# Mutating a nanobody against pantothenate synthetase

Target, bacterial pantothenate synthetase: MGALHEGHLTLMRAAKEATDFVIASVFVNPTQFGPNEDFDAYPRRFEEDCRKLESVGVDAVFHPQAADMYPQGFCTYVNVDGDITHKLCGAQRPIHFRGVATVVTKLFNITQADEAFFGQKDAQQVVVVCRFVQDMNLPVHINMVPIVREESGLARSSRNVYLSPEEKTAALVLSRSLRLAKDAYEKGERNAAVLKALVTKEIAGEPLAAIDYVDLFSFPALEAIETVDEKSLLALAVRIGKTRLIDNIILG

Starting nanobody, numbered sequentially along the chain: ELQLVESGGGLVQAGGSLTVSCAASGFDFRFALMGWSRQAPGKERELVAAIDLFGGTEYADTVKGRFTISRDNAKNTLYLQMNSLKPEDTAMYYCAKALDLFDPDGYYWGQGTQVTVSG

Co-folded model of the target and the binder:
Amino acid sequence: MGALHEGHLTLMRAAKEATDFVIASVFVNPTQFGPNEDFDAYPRRFEEDCRKLESVGVDAVFHPQAADMYPQGFCTYVNVDGDITHKLCGAQRPIHFRGVATVVTKLFNITQADEAFFGQKDAQQVVVVCRFVQDMNLPVHINMVPIVREESGLARSSRNVYLSPEEKTAALVLSRSLRLAKDAYEKGERNAAVLKALVTKEIAGEPLAAIDYVDLFSFPALEAIETVDEKSLLALAVRIGKTRLIDNIILG
Amino acid sequence: ELQLVESGGGLVQAGGSLTVSCAASGFDFRFALMGWSRQAPGKERELVAAIDLFGGTEYADTVKGRFTISRDNAKNTLYLQMNSLKPEDTAMYYCAKALDLFDPDGYYWGQGTQVTVSG
Repeated sequence: MGALHEGHLTLMRAAKEATDFVIASVFVNPTQFGPNEDFDAYPRRFEEDCRKLESVGVDAVFHPQAADMYPQGFCTYVNVDGDITHKLCGAQRPIHFRGVATVVTKLFNITQADEAFFGQKDAQQVVVVCRFVQDMNLPVHINMVPIVREESGLARSSRNVYLSPEEKTAALVLSRSLRLAKDAYEKGERNAAVLKALVTKEIAGEPLAAIDYVDLFSFPALEAIETVDEKSLLALAVRIGKTRLIDNIILG
Repeated sequence: ELQLVESGGGLVQAGGSLTVSCAASGFDFRFALMGWSRQAPGKERELVAAIDLFGGTEYADTVKGRFTISRDNAKNTLYLQMNSLKPEDTAMYYCAKALDLFDPDGYYWGQGTQVTVSG
């Protein structure tokens, strides 16, 4: 985890409620610093993050340096191949999930955690983690924590700060379109193409929105389906102005 | 301060070869997921090659077998060797650094270097 916000703290609260000992990993990965972030201010930010973590009941903090995680001569990685890394956000760059799989595997082995908690907002990341945990027989149970939303319904994201007030209003189309599909599902609709069309049509009515994808897959397998007869993921990515936003729901 | 400075662009005949390079500073290059993007006139920017901290690589289908990404961690330099160039490869080429391990869309780009393939 990098810089903490309310979505991260919600994860920690869920972990503390479900378990009796919570470790938060605060890994300073140089690739996580954006052009506007001050790396030299990190010690002060870390103390603030520790206070936030303590306030929600975290029992320990694992805080390695990058060189501790990847010492000279480090030459091993975990890669998840196959279609799940090429769908949704990964369609453009599946190599990203290699980095995720490698660091998460290392964290699981270092901490010996019984359970791990990931946010539903990044559902594809959850799927990739579940796959390598299963494939590698890791003794960790993966828990998905529901999307944290603003009062307006907008999914909380660090990217929301880039939205103008007009763009924030337009961005509500993401959650509204998903609610339309969920309502149709609750009324008996099971046809995947019909459910996706409800989302696509609602978003098309918003002039500031441009659809990147609207996909409906089995969950967690992320396989194409024609009928929603088991747990399924309806996920979307939409560009509002110059900002790309993601959202999803689970059906079934 | 994060900086990516590309160089090595130029005019080259179709079928020719060219290497572009990117000098990186302001972050620990050894641990960065790096890549090359390109943008042709009137087209959207496209990430054509990526290399992770372990040297694992990935390429867009349009350049596979012709382009090779590499990195020199001692010199904080990223390279793109482009072989068998086609007029369709004409574009501004940008060095790219992933901003966040968990955000596949977050890249910082340099100013770019122009590659023009004639013939």

All structures and effects on binding here are computational predictions, not measurements.

## L to M at position 53

According to the model, L to M at position 53 likely enhances binding. This CDR2 residue rests against target Y70 before and after, so its own contacts do not explain the gain. Elsewhere, binder F31 picks up target A67, and the backbone of binder D105 gains a hydrogen bond to target R159. The variant becomes the running best.

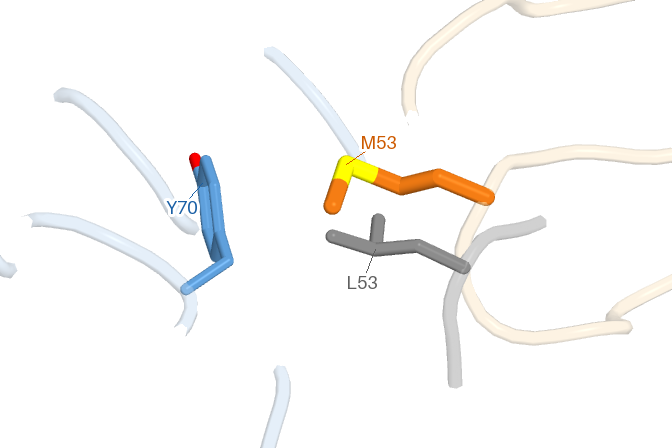
L to M at position 53 beside target Y70, with the old side chain gray, the new one orange and target residues blue. Each close-up shows one of several predicted models, with close polar atoms joined by dashes; the discussion ignores those that don't recur across predictions.

## T to Q at position 57

Compared with the running best, this variant ranks about equally for predicted binding. Threonine only grazes target I95, and the longer glutamine only grazes I95 and R98. Neither appears to contribute much, and T57 stays.

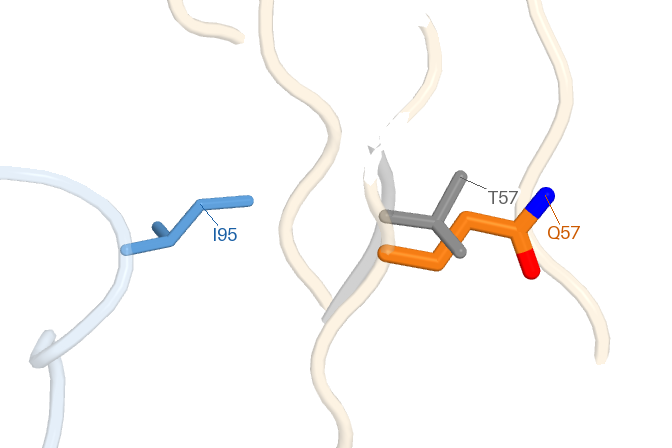
T to Q at position 57, with target I95.

## F to A at position 31, K to L at 97, L to D at 101 and P to N at 104

With these four mutations, predicted binding deteriorates. In the running best, binder F31 touches target A66 and A67, binder K97 meets target T31, and binder L101 and P104 cover target C89, H96, G99 and V103. The variant cannot be placed reliably, so its contacts are unknown. Losing nonpolar surface may be costly, but no single mutation can be blamed. None is kept.

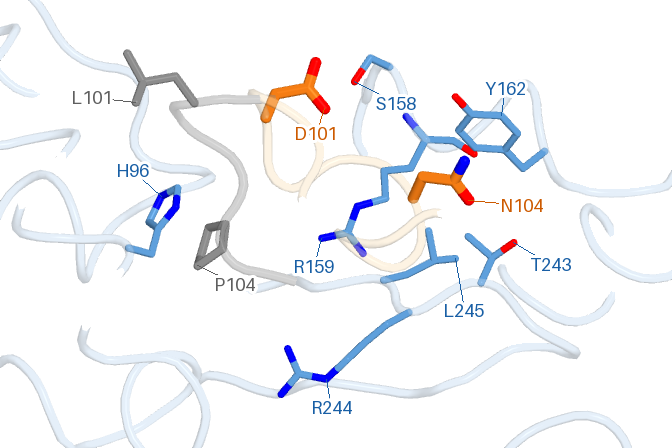
L to D at position 101 and P to N at 104, overlaid on the earlier pose near target H96, R159 and R244.

## L to V at position 101

The model suggests that L to V at position 101 likely has no effect on binding. Valine preserves the backbone hydrogen bond to target H96 and lies against target V100 instead of G99 and V103. Binder F54 loses target Y70, and binder D105 loses its backbone bond to target R159, without evident cost. Either aliphatic side chain seems adequate; the running best is unchanged.

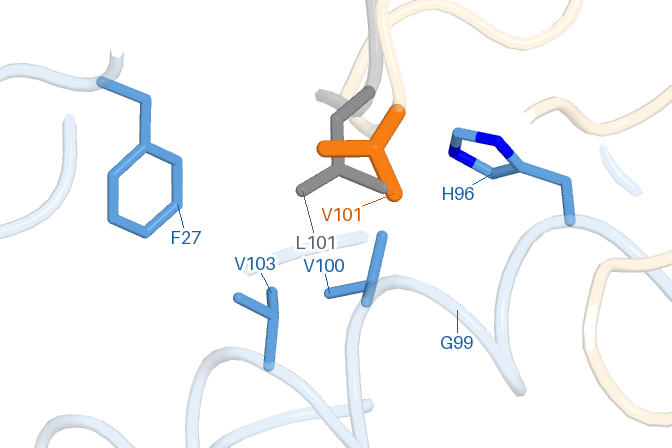
L to V at position 101, with target H96, G99, V100 and V103.

## D to I at position 52, F to Y at 54, E to D at 58 and P to R at 104

Against the running best, this variant ranks far lower for predicted binding and has no dependable pose. Isoleucine cannot reproduce the salt bridge from binder D52 to target R98. Shortening binder E58 may break its hydrogen bond to the target I95 backbone. Tyrosine adds a hydroxyl among target aromatics, and arginine brings bulk and charge where proline met target C89 and H96. Any of these could contribute, and all are discarded.

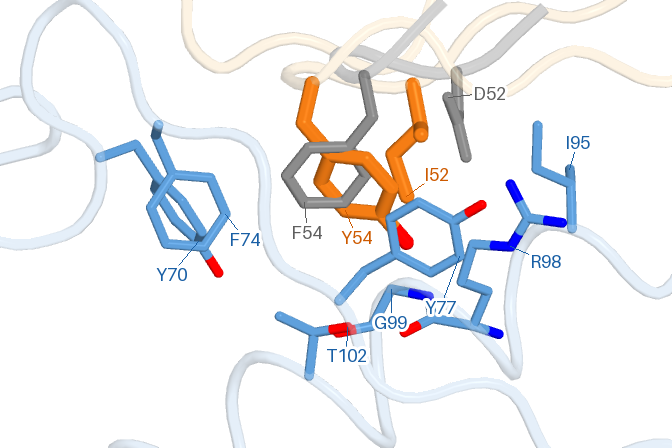
F to Y at position 54 and D to I at 52, with target Y70, F74, Y77, I95 and R98.

## G to F at position 56

With G to F at position 56, predicted binding improves greatly. Glycine, lacking a side chain, scarcely reaches target I95 and R98, whereas phenylalanine lies against target Y77 and R98. An aromatic ring suits both a tyrosine and arginine's flat, charged end, so the gain plausibly comes from covering unused surface. Meanwhile, binder L101 trades packing against target V103 for H96 and V100. F56 is carried forward.

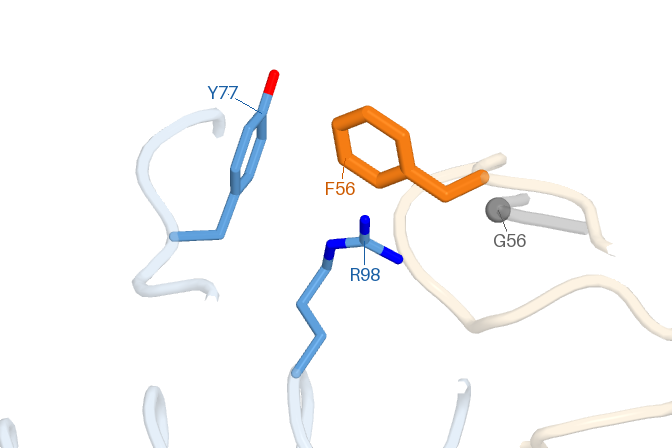
G to F at position 56, with target Y77 and R98.

## F to L at position 31, A to L at 50, F to M at 54 and E to M at 58

By the model's account, these mutations likely diminish binding sharply. Binder L31 loses target A67, while binder L50 still meets target I95. Binder M54 retains target F74 and Y77 but gives up Y70, R98 and T102, and binder M58 lacks glutamate's hydrogen bond to the target I95 backbone. New contacts from binder R30 to target Y70 and Q72 evidently do not compensate. The causes cannot be separated, and the variant is dropped.

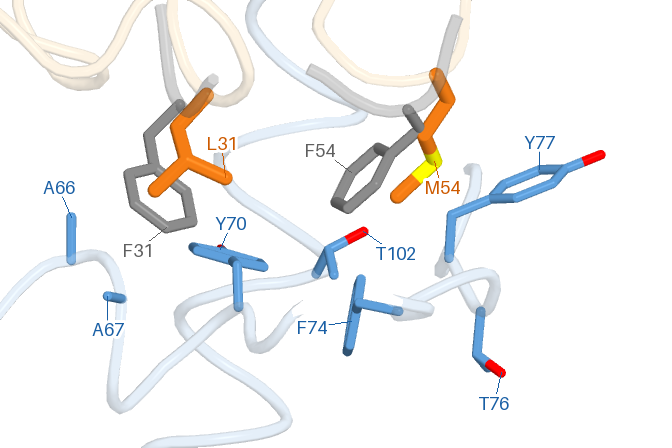
F to M at position 54 and F to L at 31, with target A66, A67, Y70, F74 and Y77.

## F to I at position 31, F to G at 54, A to K at 98 and L to V at 101

Set beside the running best, this variant ranks higher for predicted binding. Binder K98 hydrogen-bonds to target H96, which alanine hardly reached, although binder Y107 loses its own bond there. Binder I31 keeps target A66 and Y70, and binder V101 keeps its backbone bond to target H96.

Glycine surrenders nearly all the packing of binder F54, and binder F56 leaves target Y77. However, binder R30 now hydrogen-bonds to the target backbone at Y70 and P71 and touches Q72. Smaller side chains may let CDR1 settle closer, though no mutation can be credited individually. All four enter the running best.

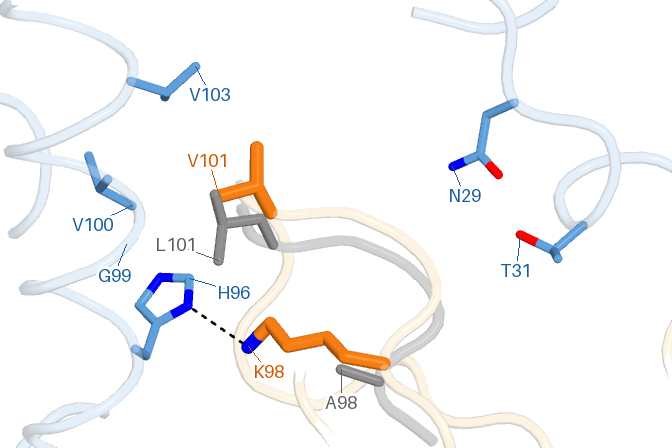
L to V at position 101 and A to K at 98, with target T31, H96, G99 and V103.

## I to Y at position 31, L to T at 33, K to Y at 98 and G to A at 106

Under these mutations, modelled binding weakens. Binder Y31 gains a hydrogen bond to the target Y70 backbone, but binder R30 loses its hold on target Y70, P71 and Q72. Binder Y98 lacks lysine's bond to target H96, and binder T33 lets go of target I95. Position 106 remains marginal. The lost polar contacts offer a possible explanation, and the running best stands.

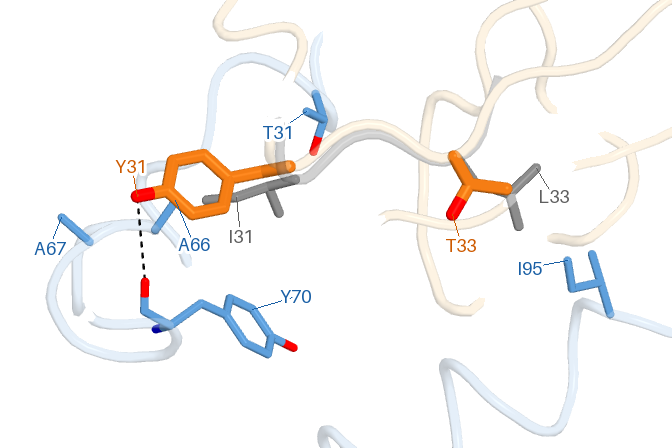
I to Y at position 31 and L to T at 33, with target A66, Y70 and I95.

## M to L at position 53, F to G at 56, K to A at 98 and V to L at 101

The model indicates that these four reversions likely reduce binding. Binder L53 loses target F74, binder G56 only brushes target I95 and R98, and binder A98 cannot replace lysine's bond to target H96. Position 101 keeps its contacts. The result agrees with the earlier single gains at 53 and 56, without showing each one's share. No reversion is kept.

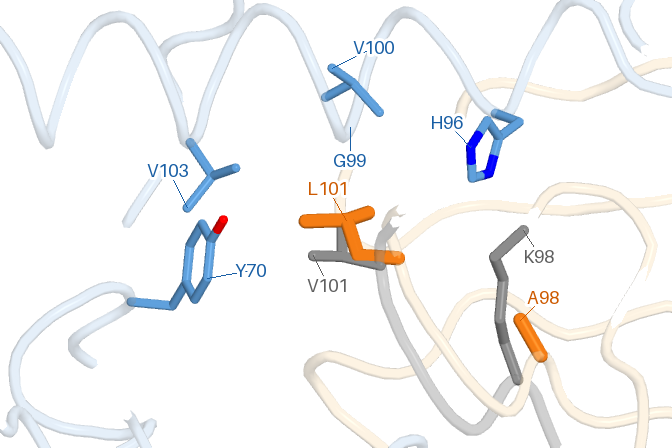
V to L at position 101 and K to A at 98, with target H96, G99 and V103.

## L to T at position 33

Benchmarked against the running best, this variant ranks about level for predicted binding. Leucine's packing against target I95 shrinks to a light touch, while binder E44 gains packing against target R239. This mutation alone therefore seems unlikely to explain the decline of the earlier variant containing it. L33 stays.

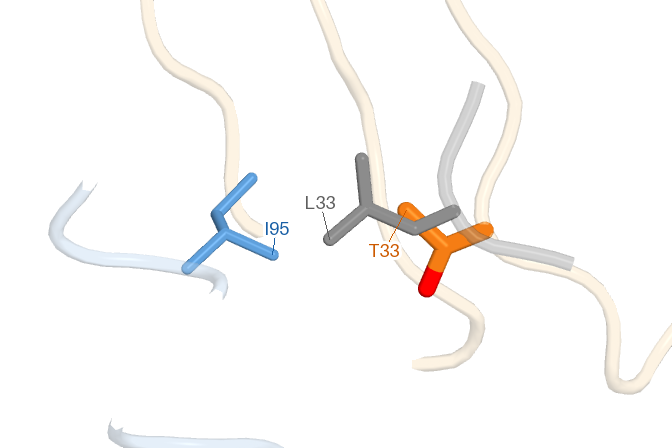
L to T at position 33, with target I95.

## I to W at position 31

With I to W at position 31, computed binding deteriorates. Isoleucine sits against target A66 and Y70, whereas tryptophan meets Y70 and F74. The nanobody shifts, and binder R30 again loses target Y70, P71 and Q72. Those contacts are also missing with phenylalanine or tyrosine at 31, suggesting that a bulky ring obstructs them. I31 is retained.

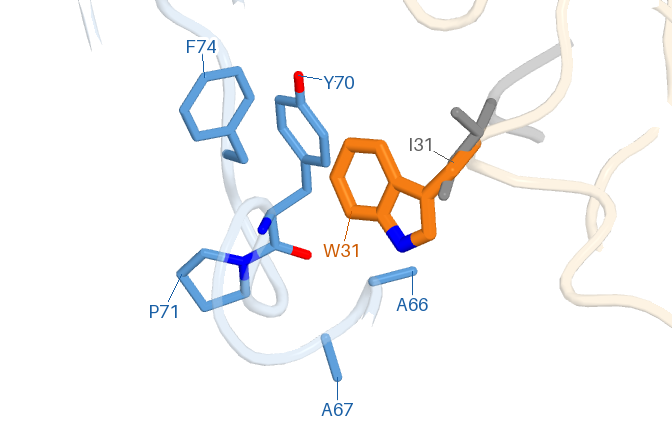
I to W at position 31, with target A66, Y70, P71 and F74.

## I to L at position 31, M to P at 53, L to F at 99 and Y to G at 107

Going by the model, this combination likely weakens binding greatly. Binder M53 spans target Y70, F74 and Y77, but proline merely skims Y77 and also constrains the backbone. Binder L31 loses target A66, binder F99 moves from target T31 to G34, and position 107 loses a faint contact with target R93. The nanobody repositions, and its K97 and K98 lose their hydrogen bonds to the target. The damage may be shared among the mutations, and none is adopted.

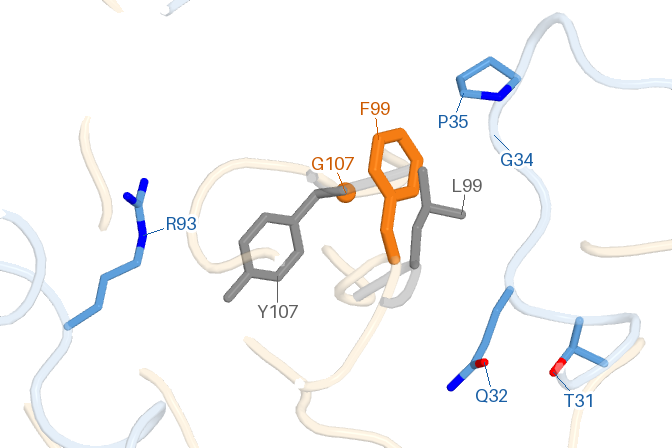
L to F at position 99 and Y to G at 107, with target T31, G34 and R93.

## D to E at position 28

Relative to the running best, this variant ranks about the same for predicted binding. Aspartate is just within reach of target A67, and glutamate finds no consistent partner. The position appears peripheral, and D28 remains.

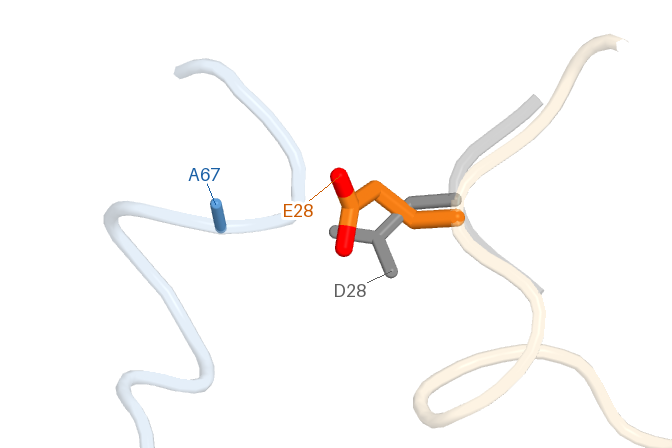
D to E at position 28, with target A67.

## D to E at position 105

With D to E at position 105, predicted binding holds steady. Aspartate forms salt bridges with target R93, R159 and R244, while glutamate keeps only R244. The contacts do not explain why this costs nothing, though retaining negative charge near the arginines may suffice. D105 stays.

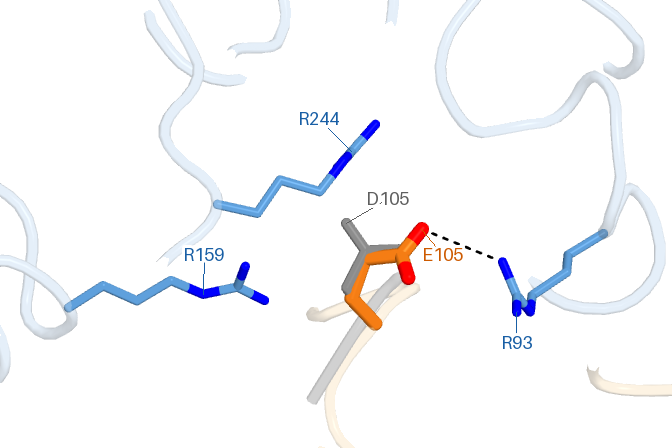
D to E at position 105, with target R93, R159 and R244.

## The resulting design and the target's preferences

The overall best carries F to I at position 31, L to M at 53, F to G at 54, G to F at 56, A to K at 98 and L to V at 101. It ranks far above the start for predicted binding, with moderate confidence in its modelled interface.

Final sequence: ELQLVESGGGLVQAGGSLTVSCAASGFDFRIALMGWSRQAPGKERELVAAIDMGGFTEYADTVKGRFTISRDNAKNTLYLQMNSLKPEDTAMYYCAKKLDVFDPDGYYWGQGTQVTVSG

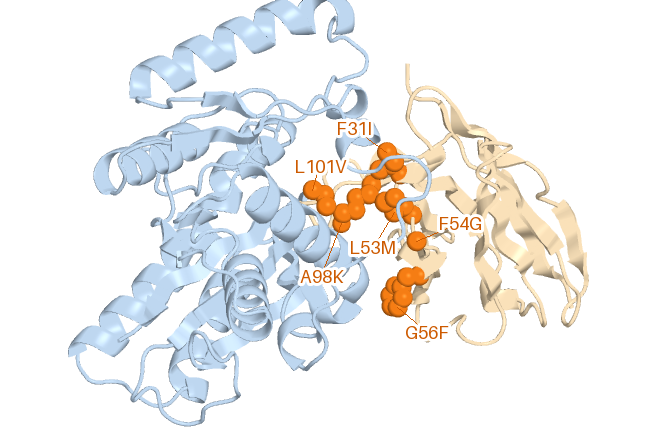
The final complex, with the target pale blue, the binder pale orange and side chains that differ from the start as orange spheres.

The predictions most clearly favor two CDR2 residues, each supported by a single mutation: phenylalanine at 56, against target R98, and flexible, nonpolar methionine at 53, beside target Y70, F74 and Y77. They also favor I31, G54, K98 and V101 as a group, with binder R30 bonding to the target backbone and binder K98 to target H96.

The favored designs pair acids with target arginines: binder D52 with R98, D103 with R159, and D105 with R244. They retain binder E58's bond to the target I95 backbone, binder K97 against target T31, and nonpolar CDR3 residues at 101, 102 and 104 against target C89, H96, V100 and V103. Most of these roles are inferred from contacts rather than isolated mutations.

The predictions tolerate modest substitutions at binder positions 28, 33, 57, 101 and 105. They disfavor tryptophan at 31, and combinations that remove the acid at 52 or 58, place proline at 53, or make 101 and 104 polar or charged.